User: The target is the Surface-adhesin protein E-like domain-containing protein from an unclassified Sphingomonas.

Target sequence: MLMVAQDDNPWRKVATADTGAIWSVRANDLANEGEMNPVFWATADYSADRTVRVRSSKRRFAIDCAAATYQVLANIDYDPQGNVVDSTNEAANRYRHRPIAPETIGEELAKAACPTGKYGG

Starting nanobody, numbered sequentially: QVQLVESGGGLVQPGGSLRLSCAASGFTFISRIMGWFRQDPGKEREFVAALTKSGGNTAYADSVKGRFTISRDNAKNTLYLQMNNPKPEDTAVYYCARFQEGFDYEGLEDYGYWGQGTQVTVSS

Computed backbone of the complex, before any changes:
Amino acid sequence: MLMVAQDDNPWRKVATADTGAIWSVRANDLANEGEMNPVFWATADYSADRTVRVRSSKRRFAIDCAAATYQVLANIDYDPQGNVVDSTNEAANRYRHRPIAPETIGEELAKAACPTGKYGG
Amino acid sequence: QVQLVESGGGLVQPGGSLRLSCAASGFTFISRIMGWFRQDPGKEREFVAALTKSGGNTAYADSVKGRFTISRDNAKNTLYLQMNNPKPEDTAVYYCARFQEGFDYEGLEDYGYWGQGTQVTVSS
């Protein structure tokens, strides 16, 4: 039984936003610790943030660690019942990288995904 | 419920000054990144300025750097945009916005709540 029949790639909590949203990354997407251009799935659990309209999201990001830029490759939003309420695959549209702003949850995700000490340069 | 209410718009002469205010309610203001955007009729909203939670980091569109200053008064739950030396191309409806969560102060997609807007007209 060589192929994964069960997901051994757990979600690893990375940050709790000031709003209470819990952000996690898919652990095995980041197994190459020297990767300067990681691509990974992240989830957000918004259940503690009463100002957010959706309950959870899964998003796929590409990070350029040296440039401190990101690209959203996919986004899936879920309602409180677990139904998909929005879904985008950004393969055609998200060609340009956008800067990662300081003090955002995105900065925390990028620092977790990039090699130690290599984010922003 | 989250509310953002802009005020202070109006007619201003080139080279003068105007200060916009955004009164915020329904959330913990000090813990949120806030921004200003503007929109000409028939065009997309464009980024003007953003201010981080700490107040130590700001971002400005290139077209307004050195002329506009974003600030906040956390005791009054109010965001400000000081518009010095406005130009006719600064004529627009100005919107206060609250950053949701994400990566990019300049991206419309990362802002989850918007005010109704206030008109600024810079006479030529």
């Amino acid at each position: 039984m060589l192929m994964v029949a069960q997901d051994d790639n757990p979600w690893r909590k990375v940050a709790t936003a000031d709003t209470g949203a819990i952000w996690s990354v898919r652990a095995n997407d980041l197994a190459n610790e020297g990767e300067m251009n990681p691509v990974f799935w992240a989830t957000a659990d918004y259940s503690a943030d009463r100002t957010v309209r959706v309950r959870s999201s899964k998003r796929r990001f590409a990070i350029d660690c040296a440039a401190a830029t990101y690209q959203v490759l996919a986004n899936i939003d879920y309602d409180p019942q677990g139904n998909v309420v929005d879904s985008t695959n950004e393969a055609a549209n998200r060609y340009r990288h956008r800067p990662i702003a300081p003090e955002t949850i995105g900065e925390e995700l990028a620092k977790a995904a990039c090699p130690t000490g290599k984010y922003g340069g | 419920q989250v509310q953002l209410v802009e005020s202070g718009g109006g007619l201003v002469q080139p080279g003068g000054s105007l200060r916009l205010s955004c009164a915020a309610s329904g959330f913990t203001f000090i813990s949120r990144i806030m921004g200003w955007f503007r929109q000409d009729p028939g065009k997309e909203r464009e980024f003007v300025a953003a201010l981080t939670k700490s107040g130590g980091n700001t971002a400005y569109a290139d077209s307004v750097k050195g002329r506009f200053t974003i600030s906040r008064d956390n005791a009054k739950n109010t965001l400000y945009l000081q518009m010095n030396n406005p130009k006719p191309e600064d004529t627009a409806v100005y919107y206060c916005a609250r950053f949701q969560e994400g990566f990019d102060y300049e991206g419309l997609e990362d802002y989850g709540y918007w005010g109704q807007g206030t008109q600024v007209t810079v006479s030529s």

Reply: All structures and outcomes here are model predictions, untested by experiment.

User: What do R98K and Y105I do to the nanobody?

Reply: Predicted affinity is lower, and no reliable pose emerges. In the parent, the binder's Arg98 hydrogen-bonds to target Thr51, while its Tyr105 lies against the target's Ala101, Pro102 and Thr104, hydrogen-bonding to the Pro102 backbone. Isoleucine cannot make that bond, though either CDR3 mutation could be responsible.

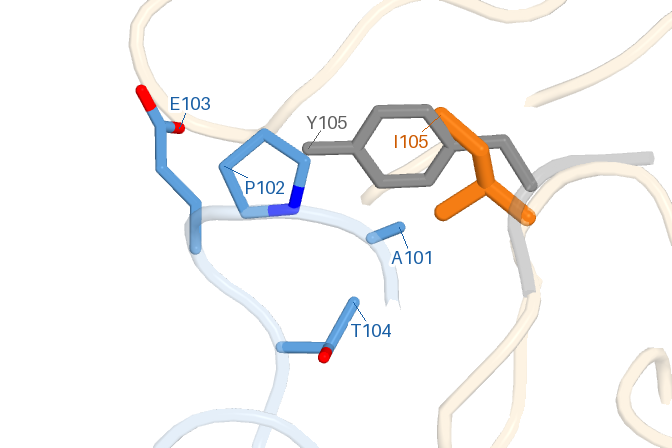
Y105I near target Ala101, Pro102 and Thr104, with the old side chain gray, the new one orange and target residues blue. Throughout, dashed lines are the polar contacts of just the one model drawn; some don't hold up in repeat predictions, and the text doesn't count them.

User: How about T52S with G107P?

Reply: This design ranks higher and becomes the parent. In CDR2, Ser52 keeps threonine's hydrogen bond and packing with target Glu103. In CDR3, Pro107 rests against target Arg98, which glycine only grazed. Proline may also stiffen the loop, but the mutations' contributions cannot be separated.

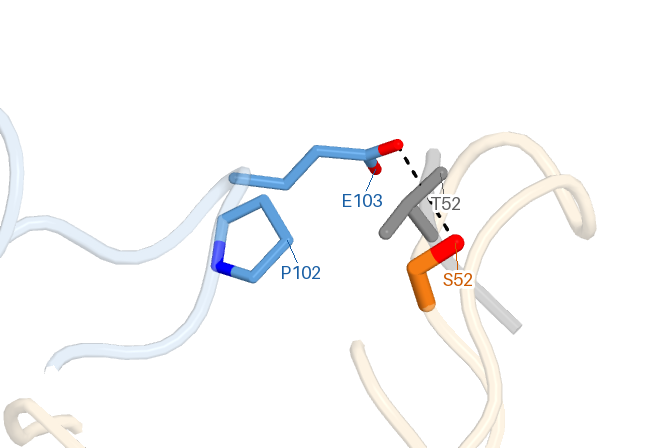
T52S beside target Pro102 and Glu103.

User: And F103Y, P107D and Y113R?

Reply: The predicted effect is strongly negative, leaving the binding mode uncertain. The parent's Phe103 sits among the target's Phe61, Ile63, Tyr70, Ile100, Gly106 and Leu109, a largely hydrophobic pocket that may not accept a hydroxyl. The other mutations replace side chains that pack against target Arg98 and Thr51.

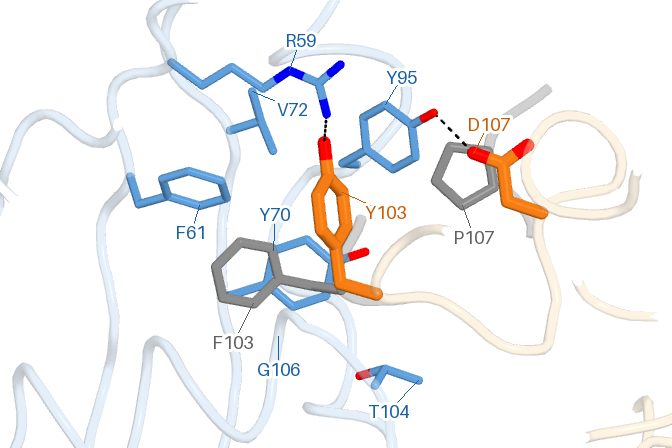
F103Y and P107D with target residues including Phe61, Tyr70 and Val72.

User: What happens with G26D, F103L and Y105G?

Reply: The design falls far behind in the prediction and has no dependable pose. Gly26 in CDR1 only brushed target Thr51. The CDR3 mutations seem likelier causes: leucine would fill less of Phe103's pocket, and glycine removes Tyr105's ring and hydrogen bond.

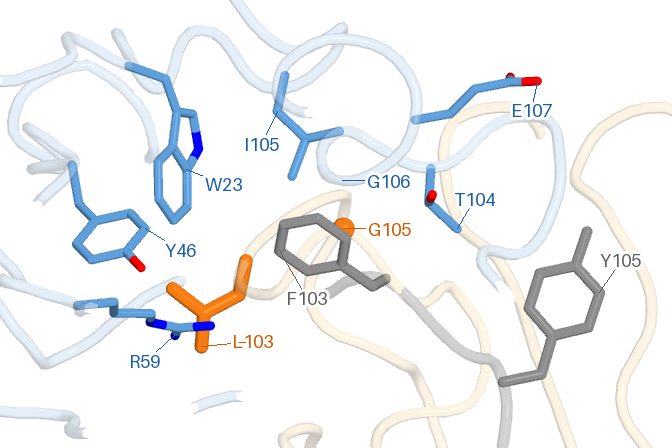
F103L and Y105G laid onto the parent's pose, near target Trp23, Arg59 and Thr104.

User: What about G26A, R32Y and E101P?

Reply: They underperform badly in silico, with no convincing placement. Beyond the peripheral Gly26, the parent's Arg32 forms a salt bridge with target Asp49, and its Glu101 hydrogen-bonds to target Trp23 and Tyr46. Tyrosine lacks the charge, and proline lacks a polar side chain, so either loss could matter.

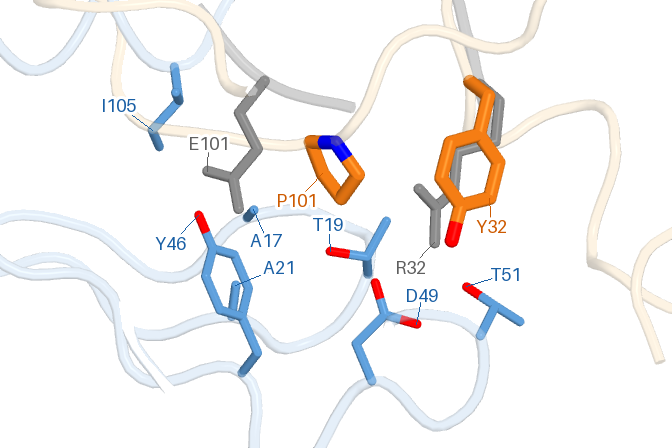
E101P and R32Y laid onto the parent's pose, near target Tyr46, Asp49 and Thr51.

User: Next, G102Y, Y105F and Y113F?

Reply: Predicted affinity is much lower, and the complex is unresolved. The binder's Gly102 makes a backbone hydrogen bond with target Gly106, a close approach that probably leaves little room for a ring. The phenylalanines also lack the hydroxyls with which Tyr105 and Tyr113 can bond to the target's backbone.

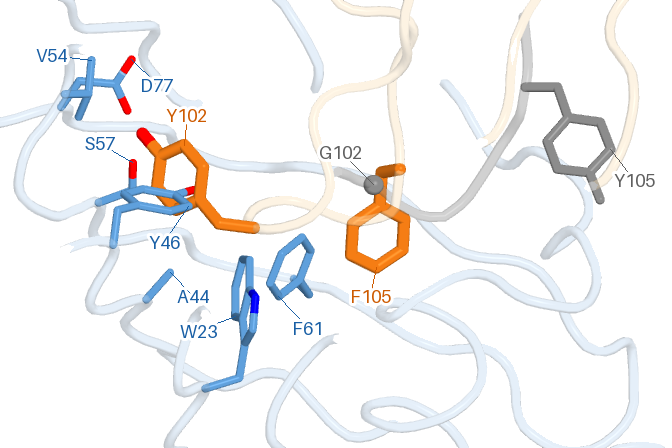
Y105F and G102Y laid onto the parent's pose, with target Trp23, Tyr46 and Phe61.

User: How do N57S and L108E fare?

Reply: The ranking is essentially unchanged, so the parent stays. In CDR2, Ser57 still packs against target Pro102 but loses asparagine's hydrogen bond to target Glu103, suggesting that bond is dispensable. Binder position 108 makes no lasting contact as either residue.

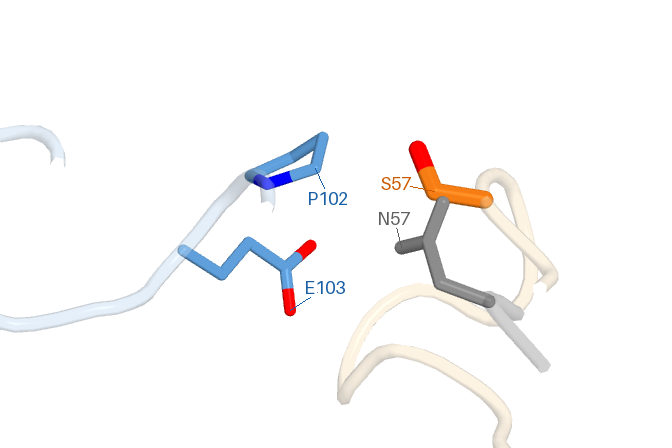
N57S beside target Pro102 and Glu103.

User: And S52H, Q100V and E106D?

Reply: This design ranks far lower, without a trustworthy pose. Histidine may crowd target Glu103 where the small Ser52 fitted. Valine shortens the side chain that reached target Val52, and aspartate might fall short of Glu106's salt bridge with target Arg98.

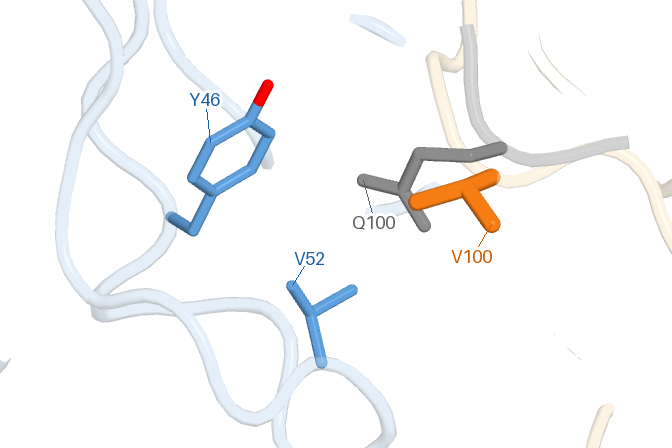
Q100V laid onto the parent's pose, near target Tyr46 and Val52.

User: What does S54E with R98H give?

Reply: A large drop in predicted affinity, and no settled pose. CDR2's Ser54 hydrogen-bonds to target Glu103 through both backbone and side chain, so glutamate would plausibly be repelled. Histidine may also miss the bond from the binder's Arg98 to target Thr51.

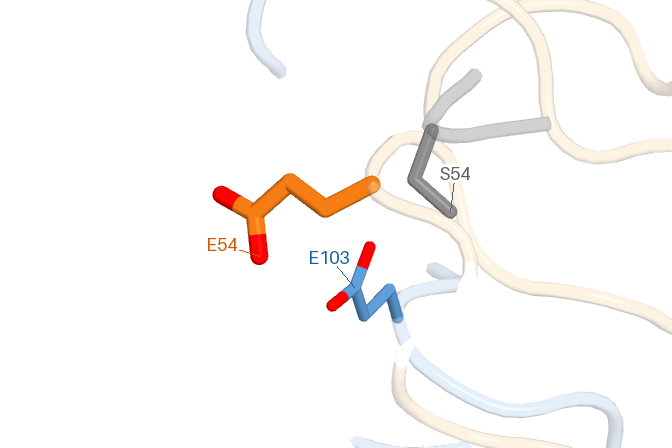
S54E beside target Glu103.

User: Suppose N57S and L108E come with F99Y?

Reply: The design comes out about level, and the parent is retained. Ser57 and Glu108 behave as before, while CDR3's Tyr99 packs against target Thr104 just as phenylalanine did. Since the pair was also neutral alone, the added hydroxyl appears to matter little here.

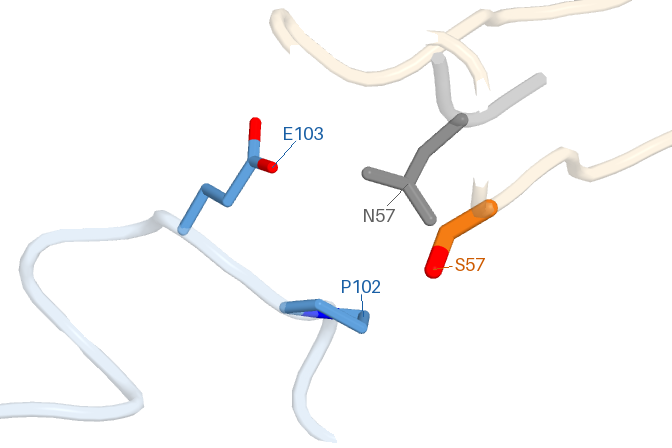
N57S near target Pro102 and Glu103.

User: What about G56R, N57S and D110Y?

Reply: This combination outperforms the parent in silico and replaces it. Ser57 remains against target Pro102, and Arg56, like glycine, has no persistent contact. Tyr110 just reaches target Tyr70, whereas aspartate had no steady partner. Elsewhere, the binder's Ile33, Gln100 and Glu101 gain packing while CDR2 loses some hydrogen bonds. These shifts don't clearly explain the gain.

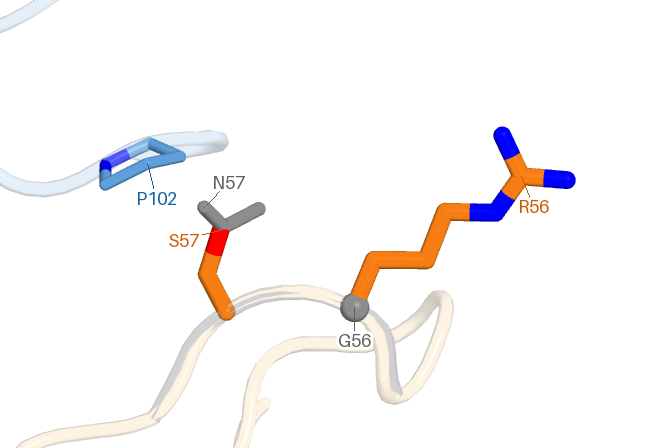
N57S and G56R near target Pro102, with the old binder laid onto the new pose.

User: And S57Y, Y105H and E106D?

Reply: They rank much lower, and no pose is reliable. Tyrosine adds bulk beside target Pro102, histidine may not reproduce Tyr105's packing and bond to that proline's backbone, and aspartate shortens the reach toward target Arg98. Any of these could contribute.

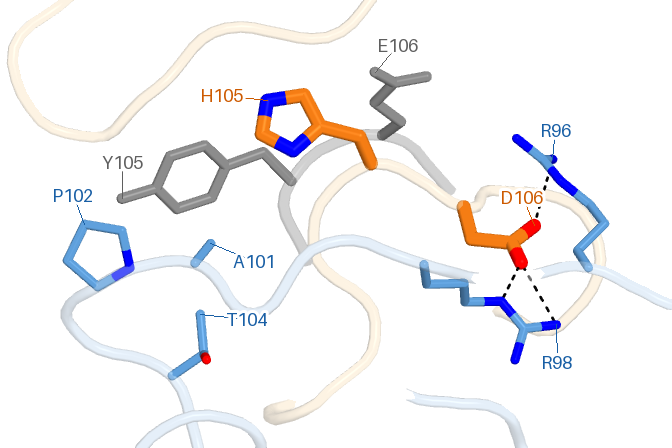
Y105H and E106D near target Arg98, Pro102 and Thr104.

User: How about K53Y, S57L and Y110L?

Reply: The predicted effect is heavily negative, with the binder's placement in doubt. Replacing CDR2's Lys53 removes a salt bridge to target Asp18, a plausible cause. The leucines also alter the contact with target Pro102 and the light touch on target Tyr70.

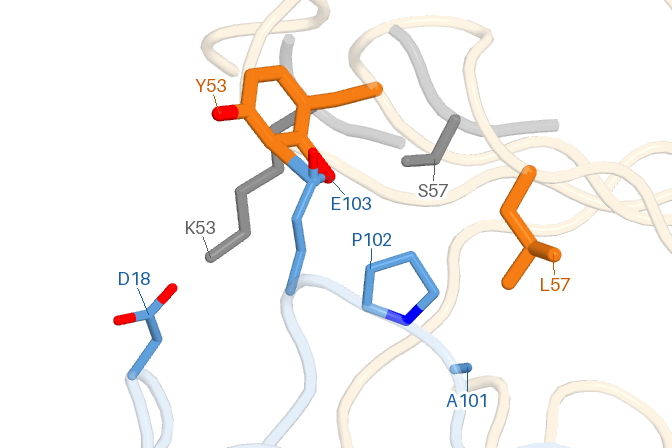
K53Y and S57L near target Asp18, Pro102 and Glu103.

User: What do F99Y and Q100N do together?

Reply: They come out behind in the prediction. Tyr99 keeps the packing on target Thr104. Asn100 still meets target Thr19 but loses glutamine's hydrogen bond to target Thr51, and the binder's Phe103 loses contacts with target Arg59 and Thr104. Because F99Y was neutral earlier, the shorter amide is the likelier cause.

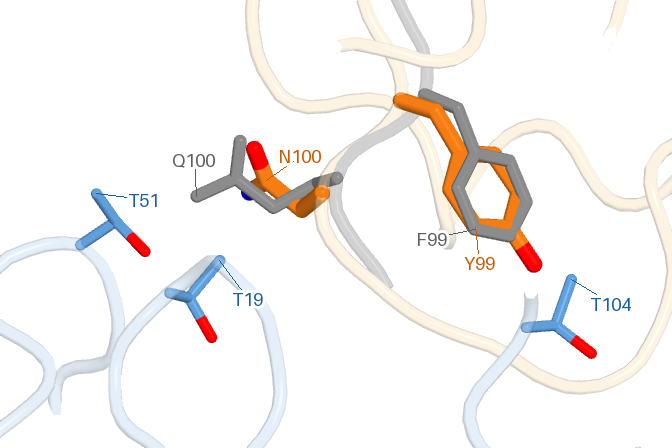
Q100N and F99Y near target Thr19, Thr51 and Thr104.

User: And F99Y with D104G and L108E?

Reply: Predicted affinity is higher, and these mutations are kept. Tyr99 stays on target Thr104, and Glu108 has no stable contact. Asp104 had a hydrogen bond to target Tyr70 and a salt bridge to target Arg98, whereas glycine merely skims the target's Tyr70, Pro99, Ala101 and Thr104. The binder's Glu106 loses its salt bridge too, so the contacts don't account for the improvement. Glycine may let CDR3 settle more comfortably, but it is never tried alone.

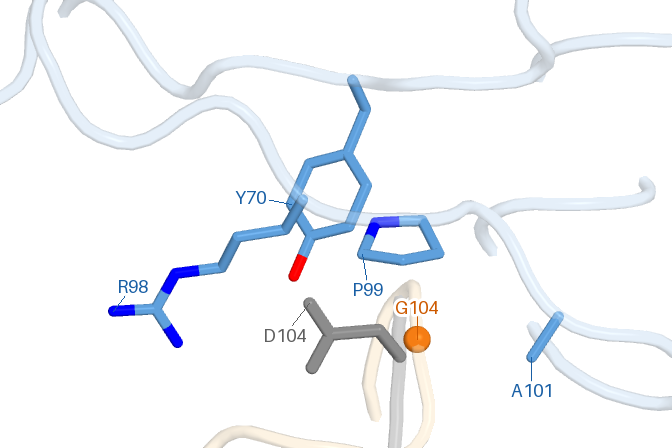
D104G near target Tyr70, Arg98, Pro99 and Ala101.

User: Which design is best overall?

Reply: This last one, which ranks far above the start and has a confidently predicted interface. It carries T52S, G56R, N57S, F99Y, D104G, G107P, L108E and D110Y.

Final sequence: QVQLVESGGGLVQPGGSLRLSCAASGFTFISRIMGWFRQDPGKEREFVAALSKSGRSTAYADSVKGRFTISRDNAKNTLYLQMNNPKPEDTAVYYCARYQEGFGYEPEEYYGYWGQGTQVTVSS

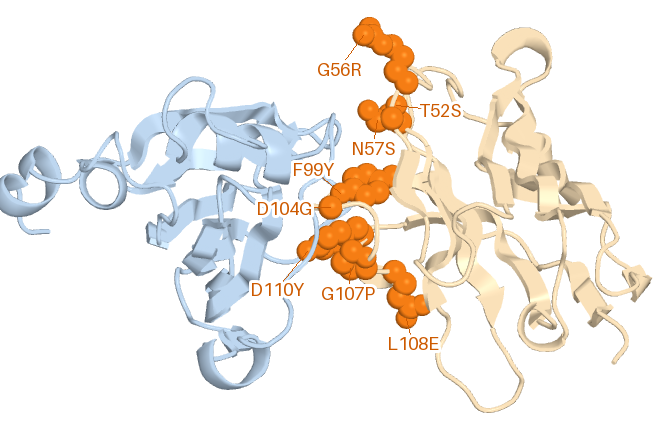
The final complex, with the target pale blue, the binder pale orange and side chains differing from the start as orange spheres.

User: What does this target want from a binder?

Reply: The predictions favor a CDR3 anchored by Phe103, set among the target's Trp23, Phe61, Tyr70, Val72, Ile105 and Leu109. Around it, they favor Glu101 for hydrogen bonds to target Thr19 and Trp23, Gly102 for close backbone contact, and Tyr105 along the target's Ala101–Thr104 loop. The best design also has an aromatic at 99, glutamine at 100, glycine at 104, Pro107 against target Arg98, and Tyr110 hydrogen-bonded to target Tyr70.

In CDR2, they favor Lys53 opposite target Asp18, Ser54 bonded to target Glu103, and small polar residues at 52 and 57.

The changes to avoid appear to be replacing Phe103 or Tyr105, adding bulk at 52, 57 or 102, and placing an acid at 54, although each is seen only alongside other mutations. Salt bridges to target Arg98 seem optional.